The target is a DUF6881 domain-containing protein from Streptomyces, and the sequence used here may represent just one domain of it. Its binding site combines hydrophobic side chains on β-strands with neighbouring loops and a short stretch of helix. The binder is a nanobody, and each chain is numbered sequentially, without an antibody numbering scheme.

Target sequence: MERAKFVEYWKVDWLHDFQNEPTRFYSEIGHDGYEVRKIQHYRDGRRLKADEFHESAEIGLSEIPVGAIEDVASQPDFAACLINREEFEQAWQSASWSTGVSGSPSKET

Starting nanobody: EVQLVESGGGLVQPGGSLTLSCAASGFTFSRYYMAWYRQAPGKKRELVAGIFPSGSTHYADSVKGRFTISRDNAKNSVYLQMNSLRAEDTAVYYCAAQDYIGILLGIGFGYWGQGTLVTVSS

Co-folded model of the target and the binder:
Amino acid sequence: MERAKFVEYWKVDWLHDFQNEPTRFYSEIGHDGYEVRKIQHYRDGRRLKADEFHESAEIGLSEIPVGAIEDVASQPDFAACLINREEFEQAWQSASWSTGVSGSPSKET
Amino acid sequence: EVQLVESGGGLVQPGGSLTLSCAASGFTFSRYYMAWYRQAPGKKRELVAGIFPSGSTHYADSVKGRFTISRDNAKNSVYLQMNSLRAEDTAVYYCAAQDYIGILLGIGFGYWGQGTLVTVSS
């Protein structure tokens, strides 16, 4: 039995009518079950991203393991599927850090 | 009104066993992720074990092979079987619950119990 978990990439749609909450999440899930990178898409067209060093009040990594994708997909108002690394990286490249990012001081540069 | 009520804590010798229980009410238990956390004096609170609605489980490395989390949806209860206890397992143990919206948003747990003290001492 190799390591219990490989890197997975999730795309999760959250169906709701709130104007200021994310409608789509992309997650890179490490082999320990925790998020490594996250992207949130908003109804107004913003695409925010976060990682271990760049979190904010608007977007942050889950503080607990995220479970199996079947657990998310079975919830009402969610649609979820696995995606490949290429799709995740395309979403990552098109996303921006939050303006209030509390992370590396190198933001000044 | 949401309640999470822990029980089963106490004093035990190294190598001993305890079973912690958490009785939940006030929410749809079968839809929630349930977890045990612990906090030793002067330390950060840490995840010990978690269990998803599907029954899938995960554990902190420090307790793998010694602790087992389980749930009984008919009794709205989650359990932690602790075997081969060590002095470093001494802590207040907390039951916690979160739905998937909170997990995906990266916010903390929605509900916490009051804690039950486990002391492992010779």

All structures and binding effects described here are computed rather than measured.

In the starting design, CDR3 residues I101, L104 and L105 cover the target's aromatic patch of W14, F25 and F78. Binder residues Y33, F52, H58, I103 and F109 line the target loop from I64 to G67. Nearby, binder S54 and Y100 meet the helix at target D71, and binder R31 reaches target P76. Each round mutates the running best, initially this design.

## Round 1: Y100N

Predicted affinity for the target following Y100N, with the running best as reference, decreases sharply. The CDR3 tyrosine lies against target D71, V72 and Q75, whereas the asparagine variant cannot be placed reliably. A short, polar amide probably cannot replace the ring's packing surface. Y100 stays.

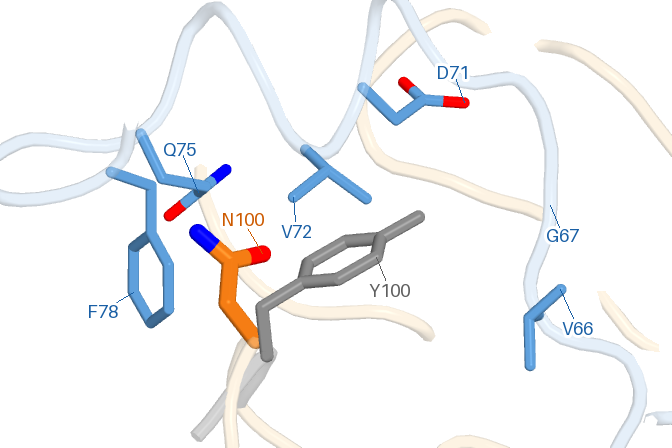
Y100N laid onto the earlier pose near target D71, V72 and Q75, with the old side chain gray, the new one orange and target residues blue. Only one of the repeated predictions is pictured each time, with dashes for its possible hydrogen bonds; some don't hold up in repeat predictions, and the text doesn't count them.

## Round 2: Y33W

If you make Y33W in this binder, predicted binding stays about the same. Tyrosine and tryptophan at this CDR1 position both rest on target I64, so the larger ring finds no new partner. The mutation is not kept.

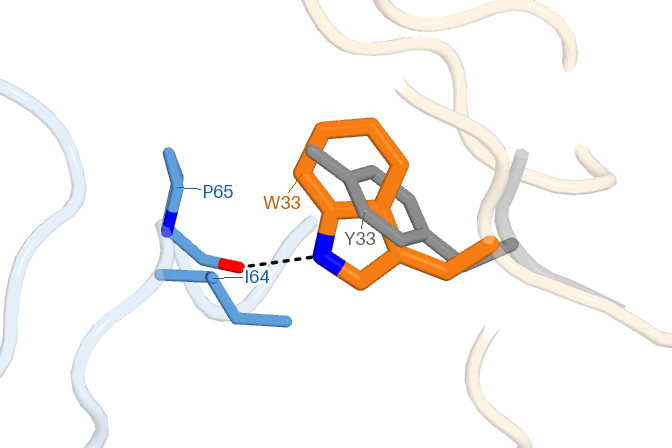
Y33W beside target I64 and P65.

## Round 3: R31N

For R31N, the affinity prediction shows no real departure from the running best. The CDR1 arginine leans on target P76, while asparagine makes no lasting contact, which suggests that this packing contributes little. The starting design stands.

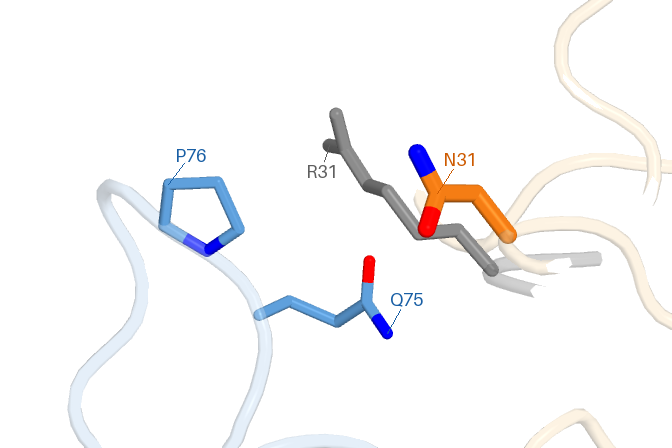
R31N beside target Q75 and P76.

## Round 4: F52L+L104I

Following F52L+L104I, computed affinity decreases relative to the running best. F52 in CDR2 covers target V66, G67 and D71. L104 in CDR3 sits against target F25 and F78, and its backbone hydrogen-bonds to target K38. The variant has no dependable binding geometry. Either losing the ring or moving the branch point toward the backbone could spoil the fit, and both mutations are dropped.

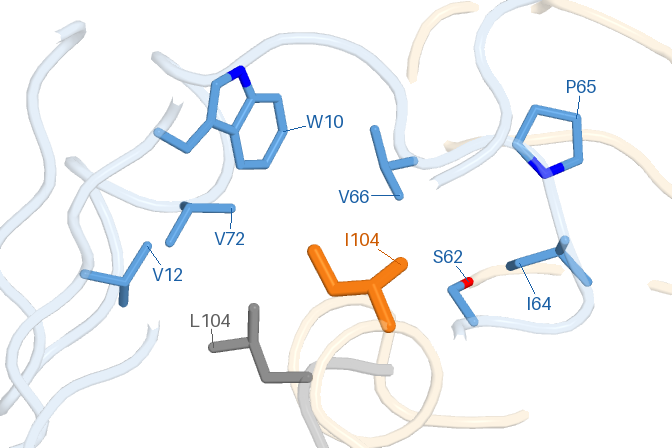
L104I with target residues including V12, I64, V66 and V72.

## Round 5: R31Y+Y33S+I103L+L104E

If you make R31Y+Y33S+I103L+L104E, modelled binding goes down steeply. The original residues touch target P76, I64, V66, F25 and F78, and the variant's contacts are uncertain. Putting a charged glutamate against the aromatic patch is a plausible cost, although its effect cannot be separated from the others. None is kept.

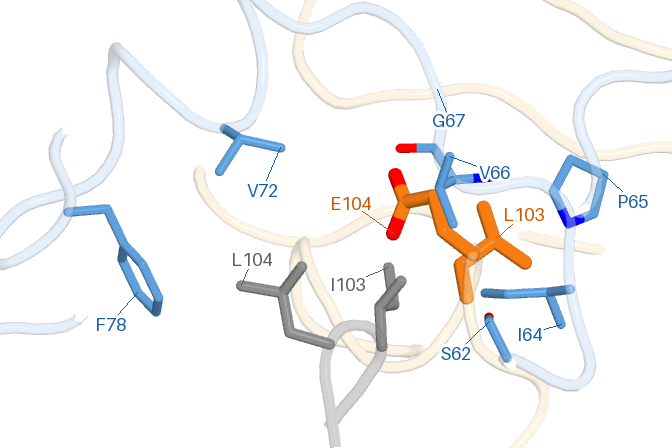
L104E and I103L laid onto the earlier pose near target I64, V66, V72 and F78.

## Round 6: Y33V+F52H+Q98I+Y100Q

For Y33V+F52H+Q98I+Y100Q, the affinity prediction is a decline from the running best. Binder Y33, F52 and Y100 pack along the target loop and helix, while Q98 in CDR3 has no stable partner on the target. The variant settles into no convincing arrangement, so its contacts cannot identify the cause. The starting design remains.

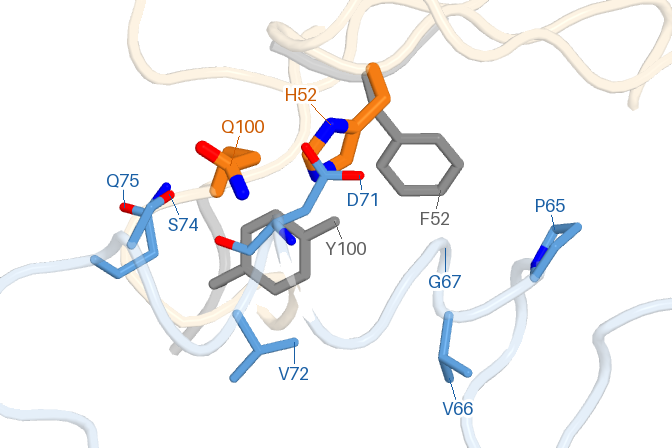
Y100Q and F52H laid onto the earlier pose near target V66, G67, D71 and Q75.

## Round 7: F52H

Predicted affinity following F52H alone increases over the running best. Histidine preserves the phenylalanine's packing against target V66, G67 and D71, reaches P65, and adds hydrogen bonds to the backbone of P65 and G67. A flat ring with polar nitrogens appears to suit a loop whose backbone groups are available for bonding. F52H is carried forward, showing that a losing combination such as round 6 can hide a useful mutation.

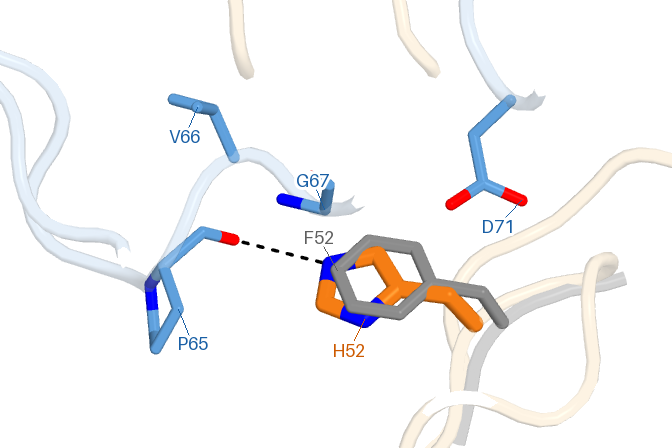
F52H beside target P65, V66, G67 and D71.

## Round 8: Y100M

If you make Y100M, expected binding stays roughly level. Methionine retains contact with target D71 and Q75, though not V72. Read alongside round 1, this suggests that a long, nonpolar side chain can stand in for the ring. The running best keeps Y100.

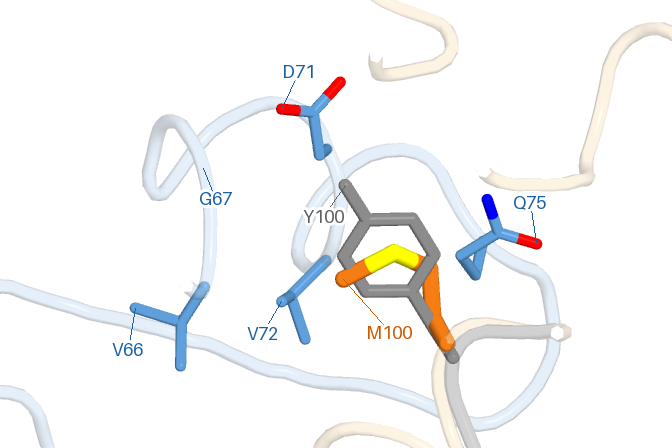
Y100M near target D71, V72 and Q75.

## Round 9: Y100M+G110P

For Y100M+G110P, the affinity prediction is an improvement over the running best. M100 now touches target D71, V72 and Q75, as tyrosine does. Binder R31 gains target Q75 and binder I101 gains target F25, while binder L105 loses target W14.

Neither glycine nor proline at position 110 holds a contact with the target. Since Y100M alone is neutral, the gain seems to depend on proline, which may restrict the shape of CDR3, perhaps in concert with methionine. Both mutations are carried forward.

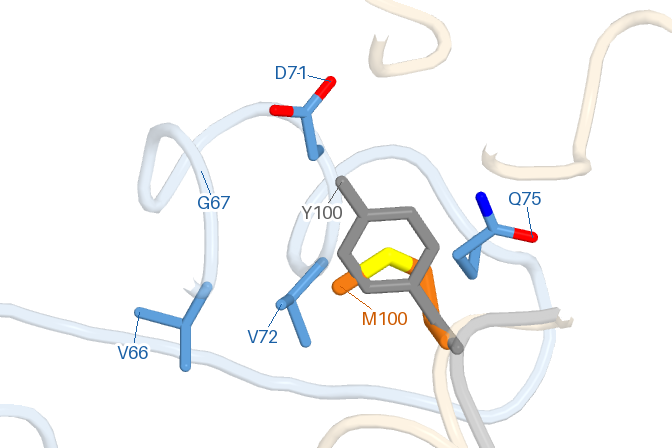
Y100M in the double mutant, near target D71, V72 and Q75.

## Round 10: R31T+Y33V

Following R31T+Y33V, computed affinity is maintained near that of the running best. Both CDR1 residues shrink: T31 only grazes target Q75 and leaves P76, and V33 only brushes target I64. New contacts may compensate, as binder L47 meets target I64, binder L104 meets target V72, and binder H52 hydrogen-bonds to the backbone of target V66. Neither mutation is kept.

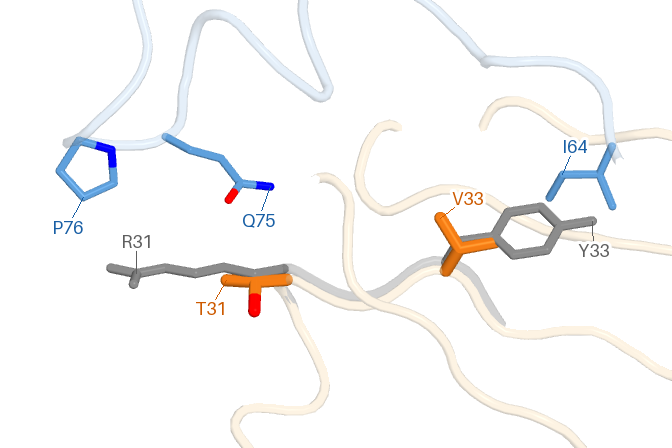
R31T and Y33V with target I64, Q75 and P76.

## Round 11: H52L+H58L

If you make H52L+H58L, predicted binding falls far below the running best. In CDR2, H52 hydrogen-bonds to the target loop and H58 rests on target P65. With the leucines, no reliable complex emerges. A leucine side chain cannot form those bonds, which is a likely cost, although the mutation at position 58 may also contribute. Both histidines stay.

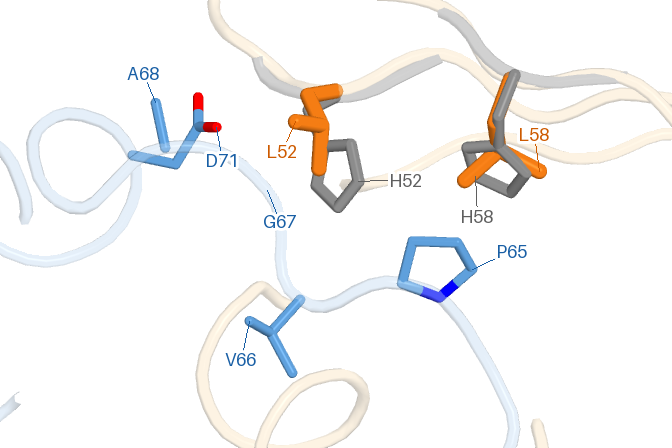
H52L and H58L laid onto the earlier pose near target P65, V66, G67 and D71.

## Round 12: Y33N+I101L+G106L+F109Y

For Y33N+I101L+G106L+F109Y, the affinity prediction is a large decline from the running best. Binder Y33 and F109 contact target I64, binder I101 fits against the aromatic patch, and binder G106 skims target K38 and G60 to S62. The variant's position on the target is unresolved. Crowding at position 106 or altered packing at 101 could be responsible, but neither is tested alone. The set is discarded.

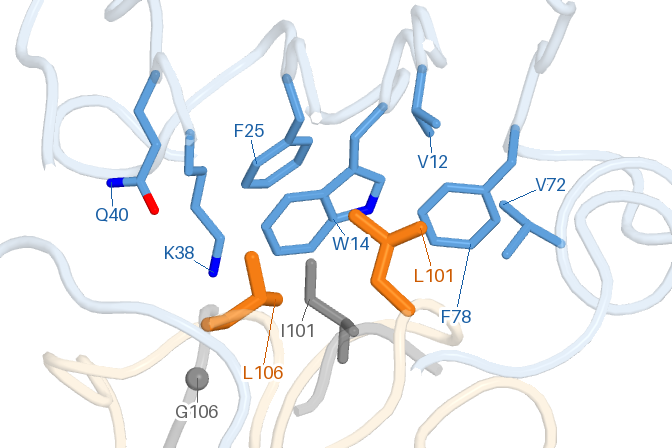
I101L and G106L with target residues including W14, F25, K38 and F78.

## Round 13: R31N+Y33V+S56R+H58F

Modelled affinity following R31N+Y33V+S56R+H58F increases over the running best. In CDR1, N31 gives up target P76 but stays against Q75 and adds a backbone hydrogen bond to it, while V33 loosens its contact with target I64. In CDR2, R56 lies along target G67 and A68, where serine has no persistent contact, and F58 extends the packing from target P65 to I64. Binder L104 also gains target V12 and V72.

Similar CDR1 mutations are neutral in rounds 3 and 10, so broader coverage by CDR2 is a reasonable but unproven explanation. All four mutations are carried forward.

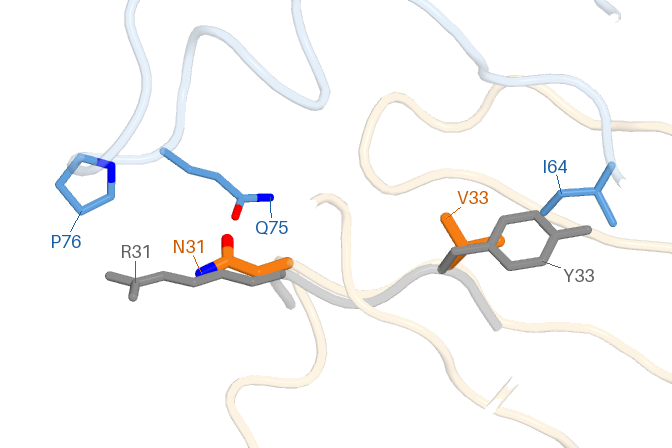
R31N and Y33V with target I64, Q75 and P76.

## Round 14: N31R+R56I+D99S+G108P

If you make N31R+R56I+D99S+G108P, predicted binding essentially stays put. R31 keeps the backbone hydrogen bond to target Q75 and regains P76. I56 covers target G67 and A68 as arginine does, hinting that positive charge is unnecessary there. In CDR3, position 99 still has no regular target contact, and P108 newly brushes target E63. The running best is unchanged.

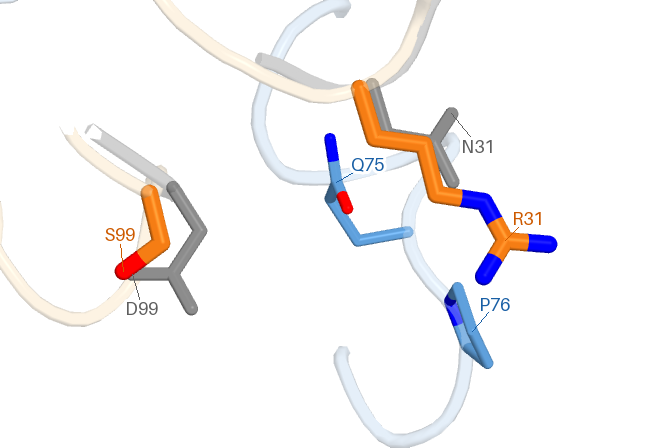
N31R and D99S with target Q75 and P76.

## Round 15: R56Y+L104G

For R56Y+L104G, the affinity prediction is a steep decline from the running best. G104 keeps the backbone hydrogen bond to target K38 but loses the leucine's packing against V12, F25, V72 and F78. Y56 leaves target G67 and A68 and only grazes P65. Binder V33 gains packing on target I64, but hydrogen bonds to target Q75 and G67 disappear, as does binder P53's contact with target D71. Emptying the hydrophobic patch is probably costly, though R56Y may share the blame. Neither is kept.

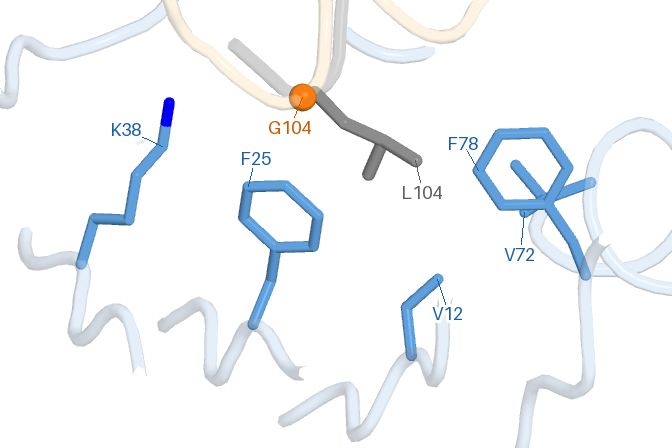
L104G with target V12, F25, K38, V72 and F78.

## Round 16: N31Y+S54T

Following N31Y+S54T, expected affinity is maintained at about the level of the running best. Y31 preserves the packing and backbone hydrogen bond at target Q75. T54 retains serine's hydroxyl and the hydrogen bonds to target D71, and adds packing against E70 and D71, while binder L104 loses target V72. The pair is not adopted.

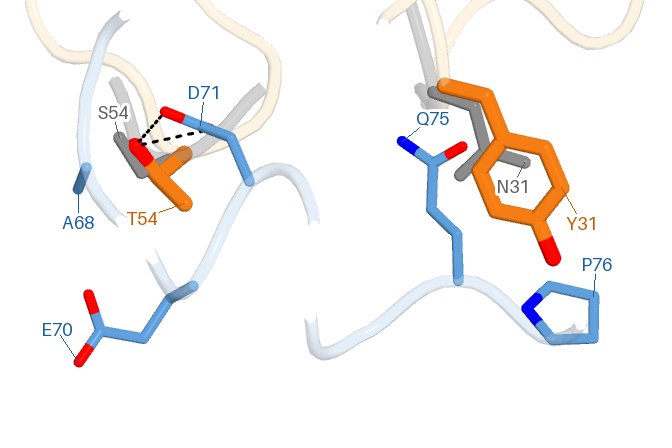
S54T and N31Y with target E70, D71 and Q75.

## What the target wants

The overall best is the round 13 design, R31N+Y33V+F52H+S56R+H58F+Y100M+G110P. It is predicted to bind far better than the start, with a confidently modelled interface.

Final nanobody: EVQLVESGGGLVQPGGSLTLSCAASGFTFSNYVMAWYRQAPGKKRELVAGIHPSGRTFYADSVKGRFTISRDNAKNSVYLQMNSLRAEDTAVYYCAAQDMIGILLGIGFPYWGQGTLVTVSS

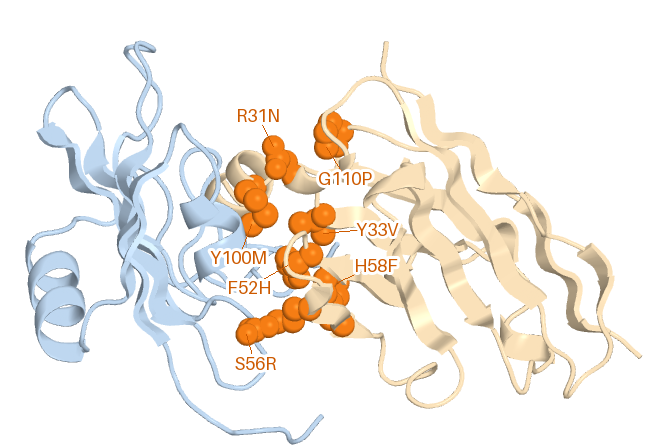
The final complex, with the target pale blue, the binder pale orange and side chains that differ from the start as orange spheres.

The predictions favor a hydrophobic CDR3, with I101, L104 and L105 over the target's aromatic patch and I103 and F109 against target I64. Binder position 100 suits a substantial packing side chain, methionine or tyrosine, beside the target helix. In CDR2, they favor histidine at 52 to hydrogen-bond with the target loop's backbone, and accept serine or threonine at 54 for target D71. Arginine or isoleucine at 56 and phenylalanine at 58 extend coverage of that loop, although their support comes only from combinations. CDR1 positions 31 and 33 tolerate varied side chains.

The predictions argue against a short, polar residue such as asparagine at binder position 100. With less certainty, because these mutations come in groups, they also disfavor leucine at 52, added bulk at 106, and a charged, β-branched or absent side chain in place of L104.